The binder covered a surface of the transcriptional regulator MraZ formed by its N-terminal strand, neighbouring strands and a helical stretch near the C-terminus. All structures and outcomes described here were computed, and no affinity was measured.

MraZ target: MLIGQYETSISVKRRVAVPSKFRKILGKKLIIARFYEGCLVMVGASGWDKLVTRLGSKSQTVTASVRDTDRFILGSAFEAEPDNQGRIIIPSVLTDYASIKDKVIFIGLMDRVEIWDRDTWQTREKEIGEYAGYLLERIAKDHRS

Starting minibinder: MSEIEKRHRRKARELMKIVERELEETDDGYRRKQLLYLYAMAYSYLEDGYKEKTLFEILESMP

Structure prediction before any mutation:
Amino acid sequence: MLIGQYETSISVKRRVAVPSKFRKILGKKLIIARFYEGCLVMVGASGWDKLVTRLGSKSQTVTASVRDTDRFILGSAFEAEPDNQGRIIIPSVLTDYASIKDKVIFIGLMDRVEIWDRDTWQTREKEIGEYAGYLLERIAKDHRS
Amino acid sequence: MSEIEKRHRRKARELMKIVERELEETDDGYRRKQLLYLYAMAYSYLEDGYKEKTLFEILESMP
Repeated sequence: MLIGQYETSISVKRRVAVPSKFRKILGKKLIIARFYEGCLVMVGASGWDKLVTRLGSKSQTVTASVRDTDRFILGSAFEAEPDNQGRIIIPSVLTDYASIKDKVIFIGLMDRVEIWDRDTWQTREKEIGEYAGYLLERIAKDHRS
Repeated sequence: MSEIEKRHRRKARELMKIVERELEETDDGYRRKQLLYLYAMAYSYLEDGYKEKTLFEILESMP
């Protein structure tokens, strides 16, 4: 199941170990691209086909700015194959986009993996914590009811 | 394992069940994304012991 959160270091030469649990699910051919909110997306070949289909479907019914976003994602795609130690090299255009410095978060969200700079991820964690507070408070009210 | 960690693991399993139920009842993209992030955090804690400050605070806030 493509789920979980893992922190790892990325070298100055942009080499990073992909979590083995994700490599087993995604296969040898990984596709990495720019994604929304300043992260990278990582999928396998079948996941990329699904992503391309989903974006292409939306392009038929939407504005020029949405079509530019699709080109931004699709045009940045980089194919990687992990080495014998499960590492890939992420191109500088992608690490620059995501502001990746020395630590990254891999997070599996069922249909994709996202790759975040550790410091940028901290802003995301804050939003998740706020949502969790809302969720738990609502459930506590329902329990009392 | 310590009593604190045993309590946190129980709360993390409860949190995952809560998220599973919520995912069945919402089709809102923003909510689903937040729920999946939360699920991924709890999952990694239970499987690998990885516990972020944010997850720790969430678990401590649960009854």

The binder's second helix lay across this surface, reaching from target Ile3 and Gln5 to Ile128 and Tyr131, with the first and third helices alongside. Each design introduced mutations into the best binder so far, the incumbent, and was compared with it.

## Design 1

Leu38Glu and Ser44Asn both altered the second helix. Leu38 had rested on target Ile128 and Ala132, while Ser44 had hydrogen-bonded to the backbone of target Gln5. The modelled interface deteriorated sharply, and no reliable binding arrangement emerged. A charge against nonpolar residues and a larger side chain at the strand were both plausible causes, but could not be separated.

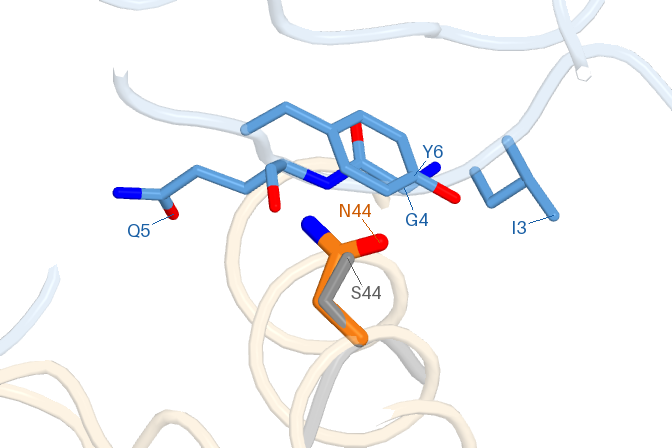
Ser44Asn, laid onto the earlier design's pose near target Gly4, Gln5 and Tyr6, with the old side chain gray, the new one orange and target residues blue. Throughout, dashed lines are the polar contacts of just the one model drawn; a bond that most other predictions lack is treated as absent in the text.

## Design 2

Met62Arg replaced a methionine in the binder's tail that lay against target Leu136. This design came out far behind in the prediction. Arginine still touched Leu136 and also reached target Glu137, but binder Tyr30 and Gln34 lost their hydrogen bonds to target Glu127. A charged group was probably a poor cover for the leucine.

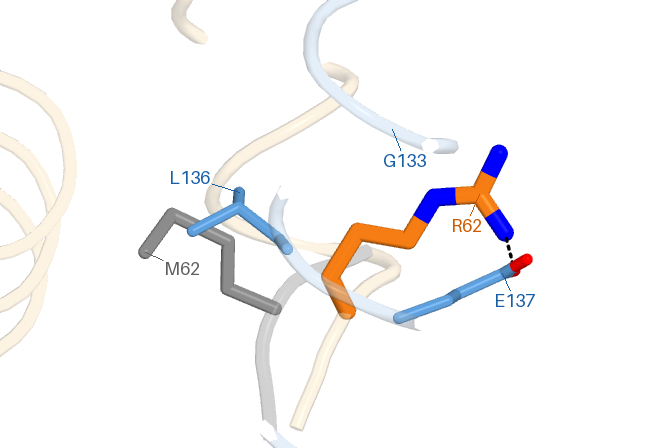
Met62Arg beside target Leu136 and Glu137, with the old binder laid onto the new pose.

## Design 3

Leu15Thr changed a first-helix residue with no persistent target contact, and Asp48His a second-helix residue that grazed target Tyr6. The modelled interface deteriorated greatly. Histidine met Tyr6 and hydrogen-bonded to the target Gln5 backbone, but binder Ile18 left target Leu135. Threonine may have weakened the binder's own helical packing, although neither mutation was tested alone.

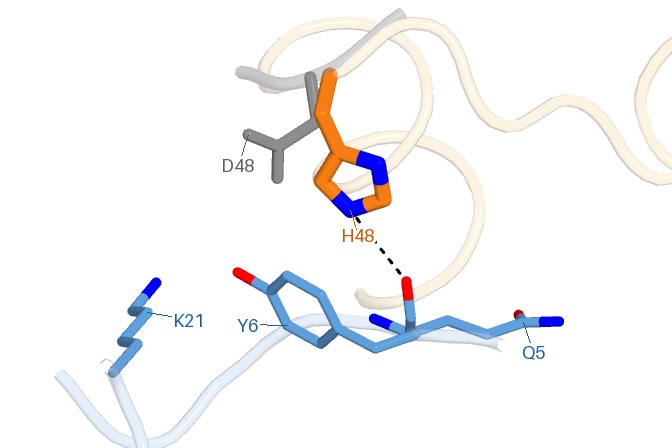
Asp48His with target Gln5, Tyr6 and Lys21.

## Design 4

Ser44Asp altered, this time alone, the serine bonded to the target Gln5 backbone. The design came out behind in the prediction. Aspartate only brushed target Gly4 and Gln5, and the hydrogen bond disappeared. Unlike a hydroxyl, a carboxylate cannot donate such a bond, and it may also have fitted the space poorly.

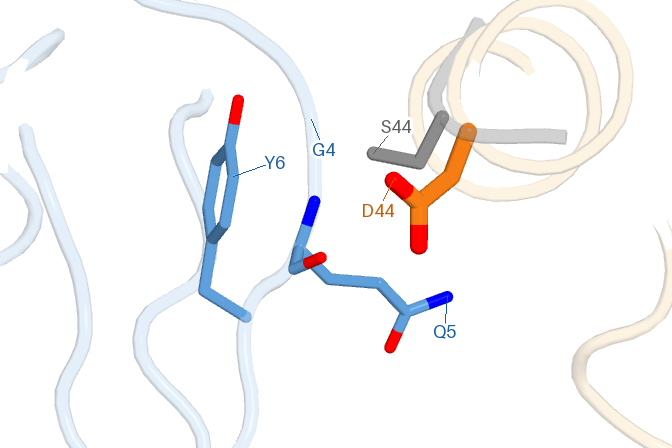
Ser44Asp beside target Gly4, Gln5 and Tyr6.

## Design 5

Glu47Tyr replaced a second-helix residue that had no lasting contact with the target. The prediction was essentially unchanged, and the incumbent stayed. Tyrosine found no steady partner either, suggesting that the position lay outside the working interface.

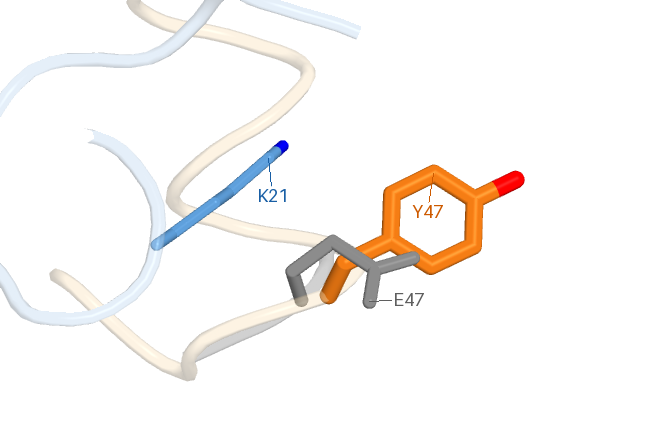
Glu47Tyr and target Lys21.

## Design 6

Met62Ala shortened the tail residue that covered target Leu136. The modelled interface deteriorated markedly. Alanine hardly reached the leucine, and binder Leu15 picked up a contact with it. Together with the arginine result, this suggested that position 62 needed both length and nonpolar character.

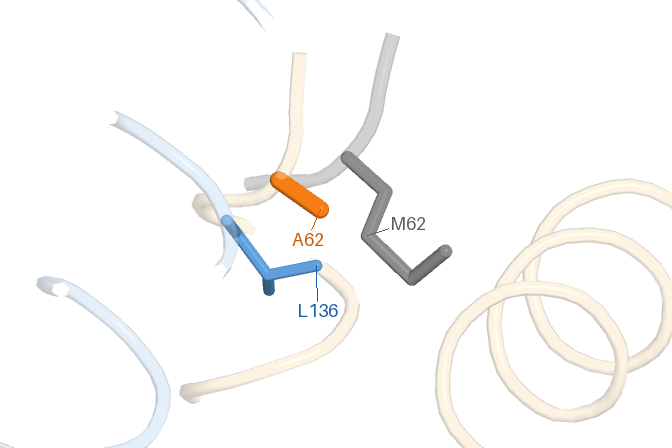
Met62Ala next to target Leu136.

## Design 7

Arg31Glu reversed the charge of a second-helix residue lying against target Tyr131. It came out ahead in the prediction and became the incumbent. Glutamate kept the tyrosine contact and formed no new salt bridge, so the contacts alone did not explain the gain. Removing a positive charge from the neighbourhood of target Arg138 may have helped.

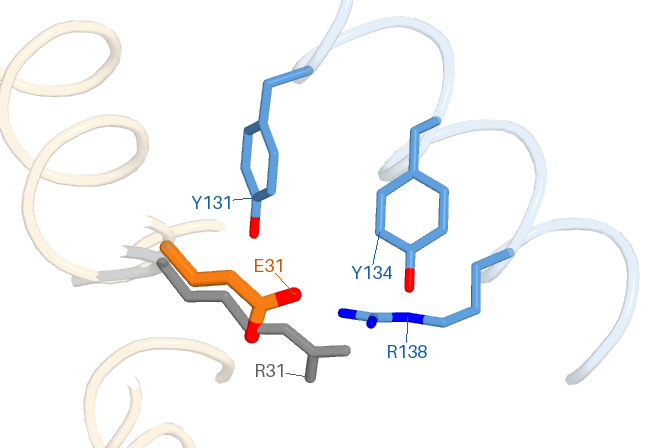
Arg31Glu with target Tyr131, Tyr134 and Arg138.

## Design 8

Ala40Asp changed a small residue in the second helix that sat against target Ile3 and Gly4. In the prediction it came out far behind. Aspartate hydrogen-bonded to the Gly4 backbone but lost Ile3, and the binder's contacts with target Gln5 thinned. One new bond probably could not repay the cost of placing a charge in a tight, largely nonpolar site.

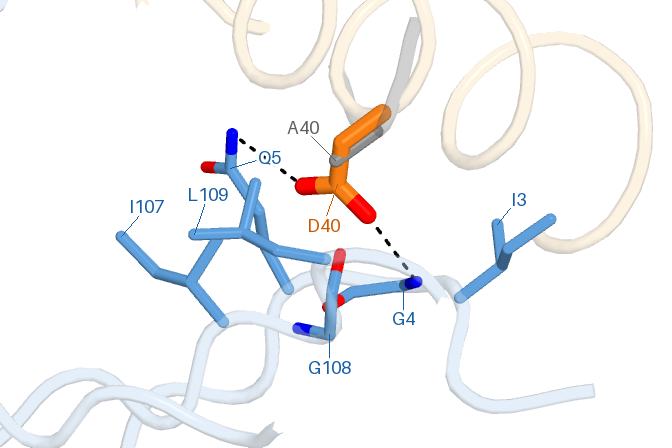
Ala40Asp among target Ile3, Gly4, Gln5 and Ile107.

## Design 9

Ser44Tyr put an aromatic ring in place of the serine bonded to the target Gln5 backbone. A large deterioration of the modelled interface followed. Tyrosine lay against target Gln5 and Tyr6 without making that bond, while binder Ala40 lost target Ile3 and binder Tyr50 lost Gln5. Every replacement tried here was larger than serine, consistent with a site suited to a small hydrogen-bond donor.

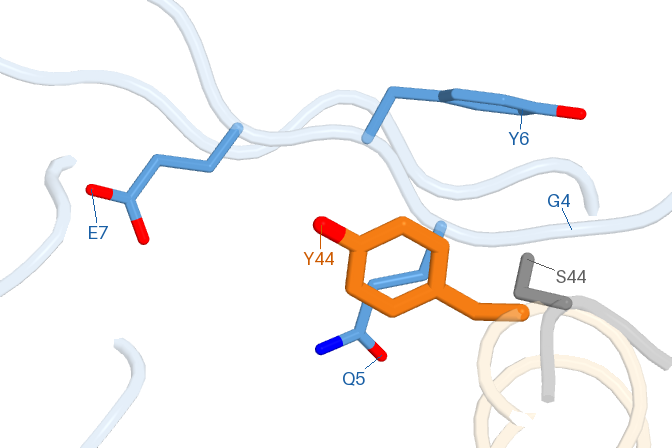
Ser44Tyr along target Gly4, Gln5, Tyr6 and Glu7.

## Design 10

Gln34Met replaced a second-helix glutamine that, in the incumbent, touched only target Tyr131. The modelled interface improved, and the mutation was carried forward. Methionine contacted target Glu127 and Ile128 as well as Tyr131. Its flexible, nonpolar side chain probably filled this patch of the target helix better than an amide had.

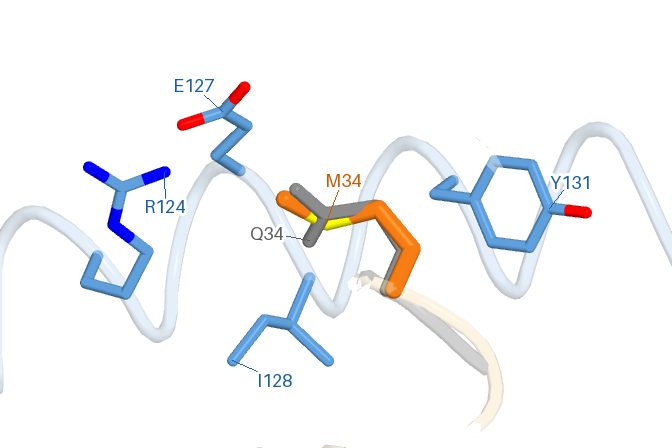
Gln34Met against target Glu127, Ile128 and Tyr131.

## Design 11

Tyr50Phe removed the hydroxyl from a binder loop residue that rested on target Gln5 and hydrogen-bonded to target Glu7. The design came out level in the prediction and was not adopted. Phenylalanine retained the Gln5 contact but lost the bond, which evidently contributed little.

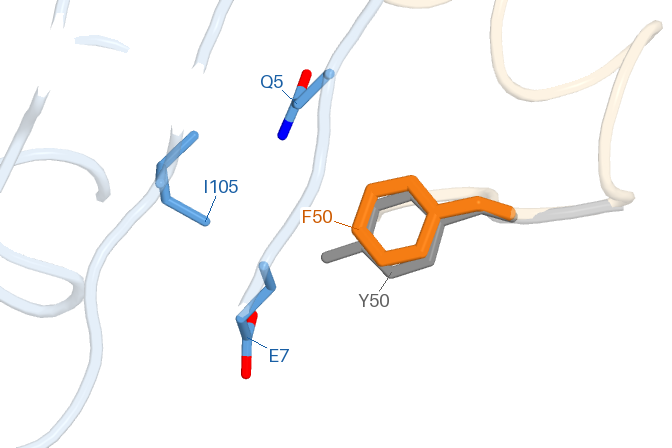
Tyr50Phe near target Gln5, Glu7 and Ile105.

## Design 12

Glu52Asn and Thr54Lys changed the loop and the start of the third helix. Glu52 had hydrogen-bonded to target Gln5 but sat near the like charges of target Glu7 and Glu125, and Thr54 had touched Glu125. The pair came out ahead in the prediction, and both entered the incumbent. Asn52 hydrogen-bonded to Gln5 and Glu125, while Lys54 lay against Glu125 without a salt bridge. A less negative binder surface probably suited this acidic patch, though the share of each mutation remained unknown.

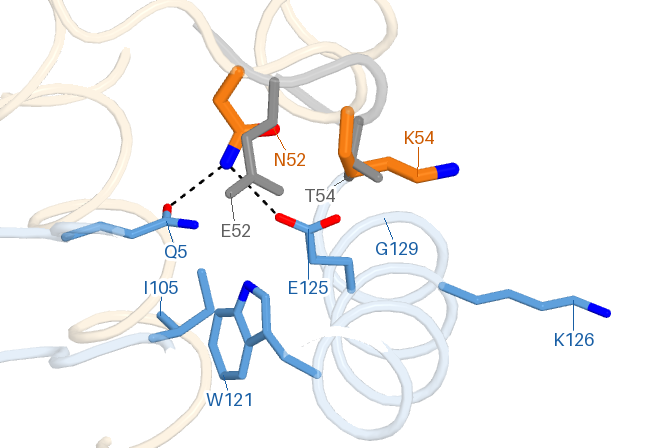
Glu52Asn and Thr54Lys with target Gln5, Trp121 and Glu125.

## Design 13

Ile18Lys altered a first-helix contact with target Leu135. Tyr37Glu, in the second helix, replaced a ring that nestled among target Ile107, Leu109, Trp121 and Ile128 and hydrogen-bonded to target Glu114. The modelled interface deteriorated. Lys18 shifted to target Leu136 and Ile139. The new glutamate formed a salt bridge with target Arg124, but lost Ile107 and faced the like charge of Glu114. Either new charge could have been costly in such hydrophobic surroundings.

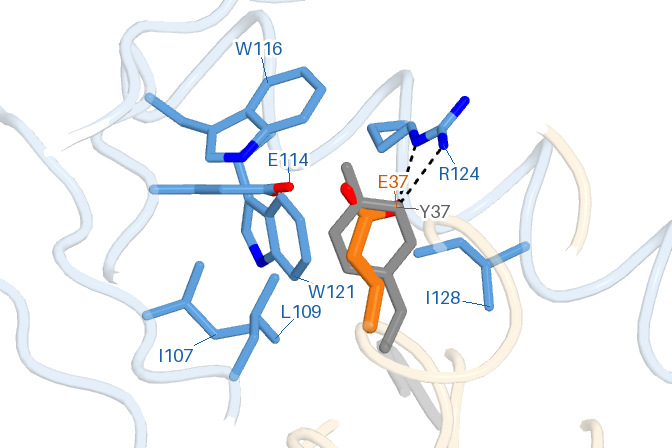
Tyr37Glu among target Ile107, Leu109, Glu114, Trp121 and Arg124.

## Design 14

Leu35Trp enlarged a second-helix residue resting on target Tyr131. The design came out a long way behind in the prediction. Tryptophan reached target Leu135 and Ile139 instead, while binder Ile18 and Glu22 lost Leu135. The salt bridge to target Arg138 passed from binder Glu22 to Glu31. The bulky ring appeared to have crowded the first helix away from the target.

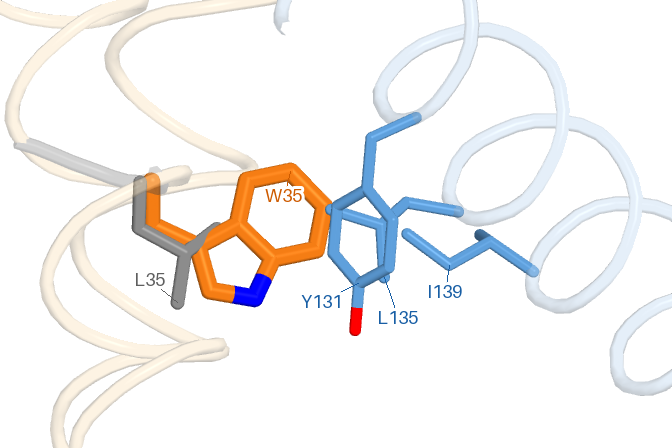
Leu35Trp with target Tyr131, Leu135 and Ile139.

## Design 15

Glu31Asn neutralized the glutamate introduced earlier against target Tyr131. The modelled interface held steady, and the incumbent kept its glutamate. Asparagine only skimmed Tyr131, which binder Tyr30 now touched. The earlier gain at position 31 therefore seemed to owe more to removing arginine than to adding a negative charge.

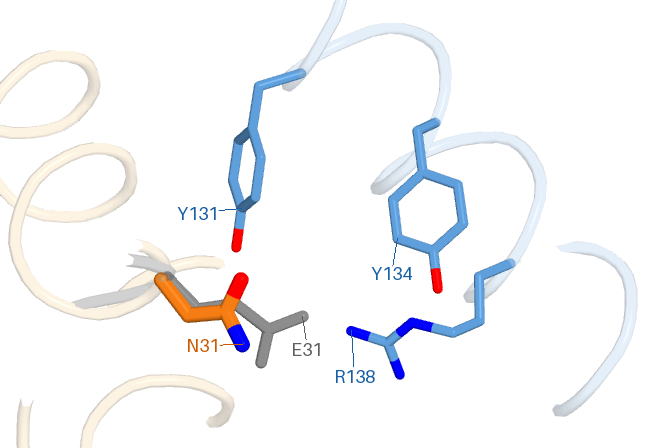
Glu31Asn near target Tyr131, Tyr134 and Arg138.

## Design 16

Tyr37Glu again replaced the ring bonded to target Glu114, now alongside Tyr50Trp in the loop that lay on target Gln5 and Glu7. This combination came out behind in the prediction. Tryptophan kept both loop contacts, while the glutamate once more lost target Ile107 and the Glu114 bond, despite pairing with target Arg124. The repeated pattern pointed toward the loss of Tyr37, although that mutation was never isolated.

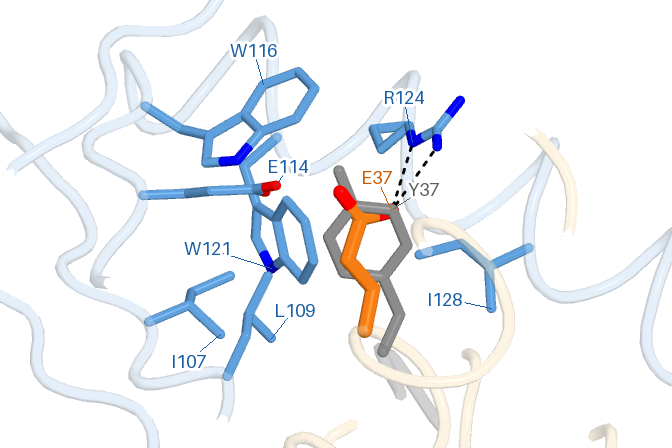
Tyr37Glu surrounded by target Leu109, Glu114, Trp121, Arg124 and Ile128.

## Design 17

Asp48Glu lengthened a second-helix residue that by now touched and hydrogen-bonded to target Tyr6. The prediction showed no clear change, and the incumbent remained. Glutamate preserved both interactions, suggesting that this site had room for either acid.

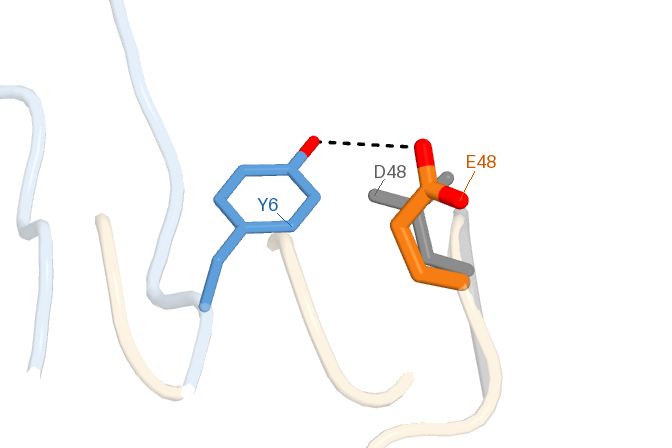
Asp48Glu beside target Tyr6.

## The resulting binder

The best binder was design 12, carrying Arg31Glu, Gln34Met, Glu52Asn and Thr54Lys. It came out far ahead of the starting design in the prediction, with a confidently modelled interface.

Final sequence: MSEIEKRHRRKARELMKIVERELEETDDGYERKMLLYLYAMAYSYLEDGYKNKKLFEILESMP

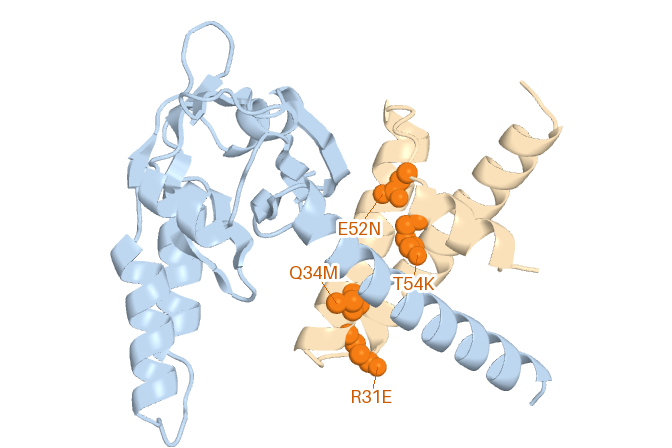
The final complex, with the target pale blue, the binder pale orange and side chains that differ from the start as orange spheres.

The predictions favored a closely fitted second helix. Against the target's N-terminal strand, that meant a small nonpolar residue at binder position 40 and a small hydrogen-bond donor at 44. Against target Ile128 and Tyr131, it meant methionine at 34 and a residue of leucine's size at 35. Tyr37 and Leu38 also appeared worth keeping, on the weaker evidence of paired mutations. In the binder's tail, a long nonpolar side chain at 62 was preferred over target Leu136.

Around this core, the predictions favored glutamate or asparagine over arginine at binder position 31, and the combination of neutral Asn52 and positive Lys54 near target Glu125. Positions 47, 48 and 50 tolerated the single substitutions tried. The changes to avoid were charges at hydrophobic contacts, added bulk at 35 or 44, and shortening at 62, even where a new hydrogen bond or salt bridge appeared in exchange.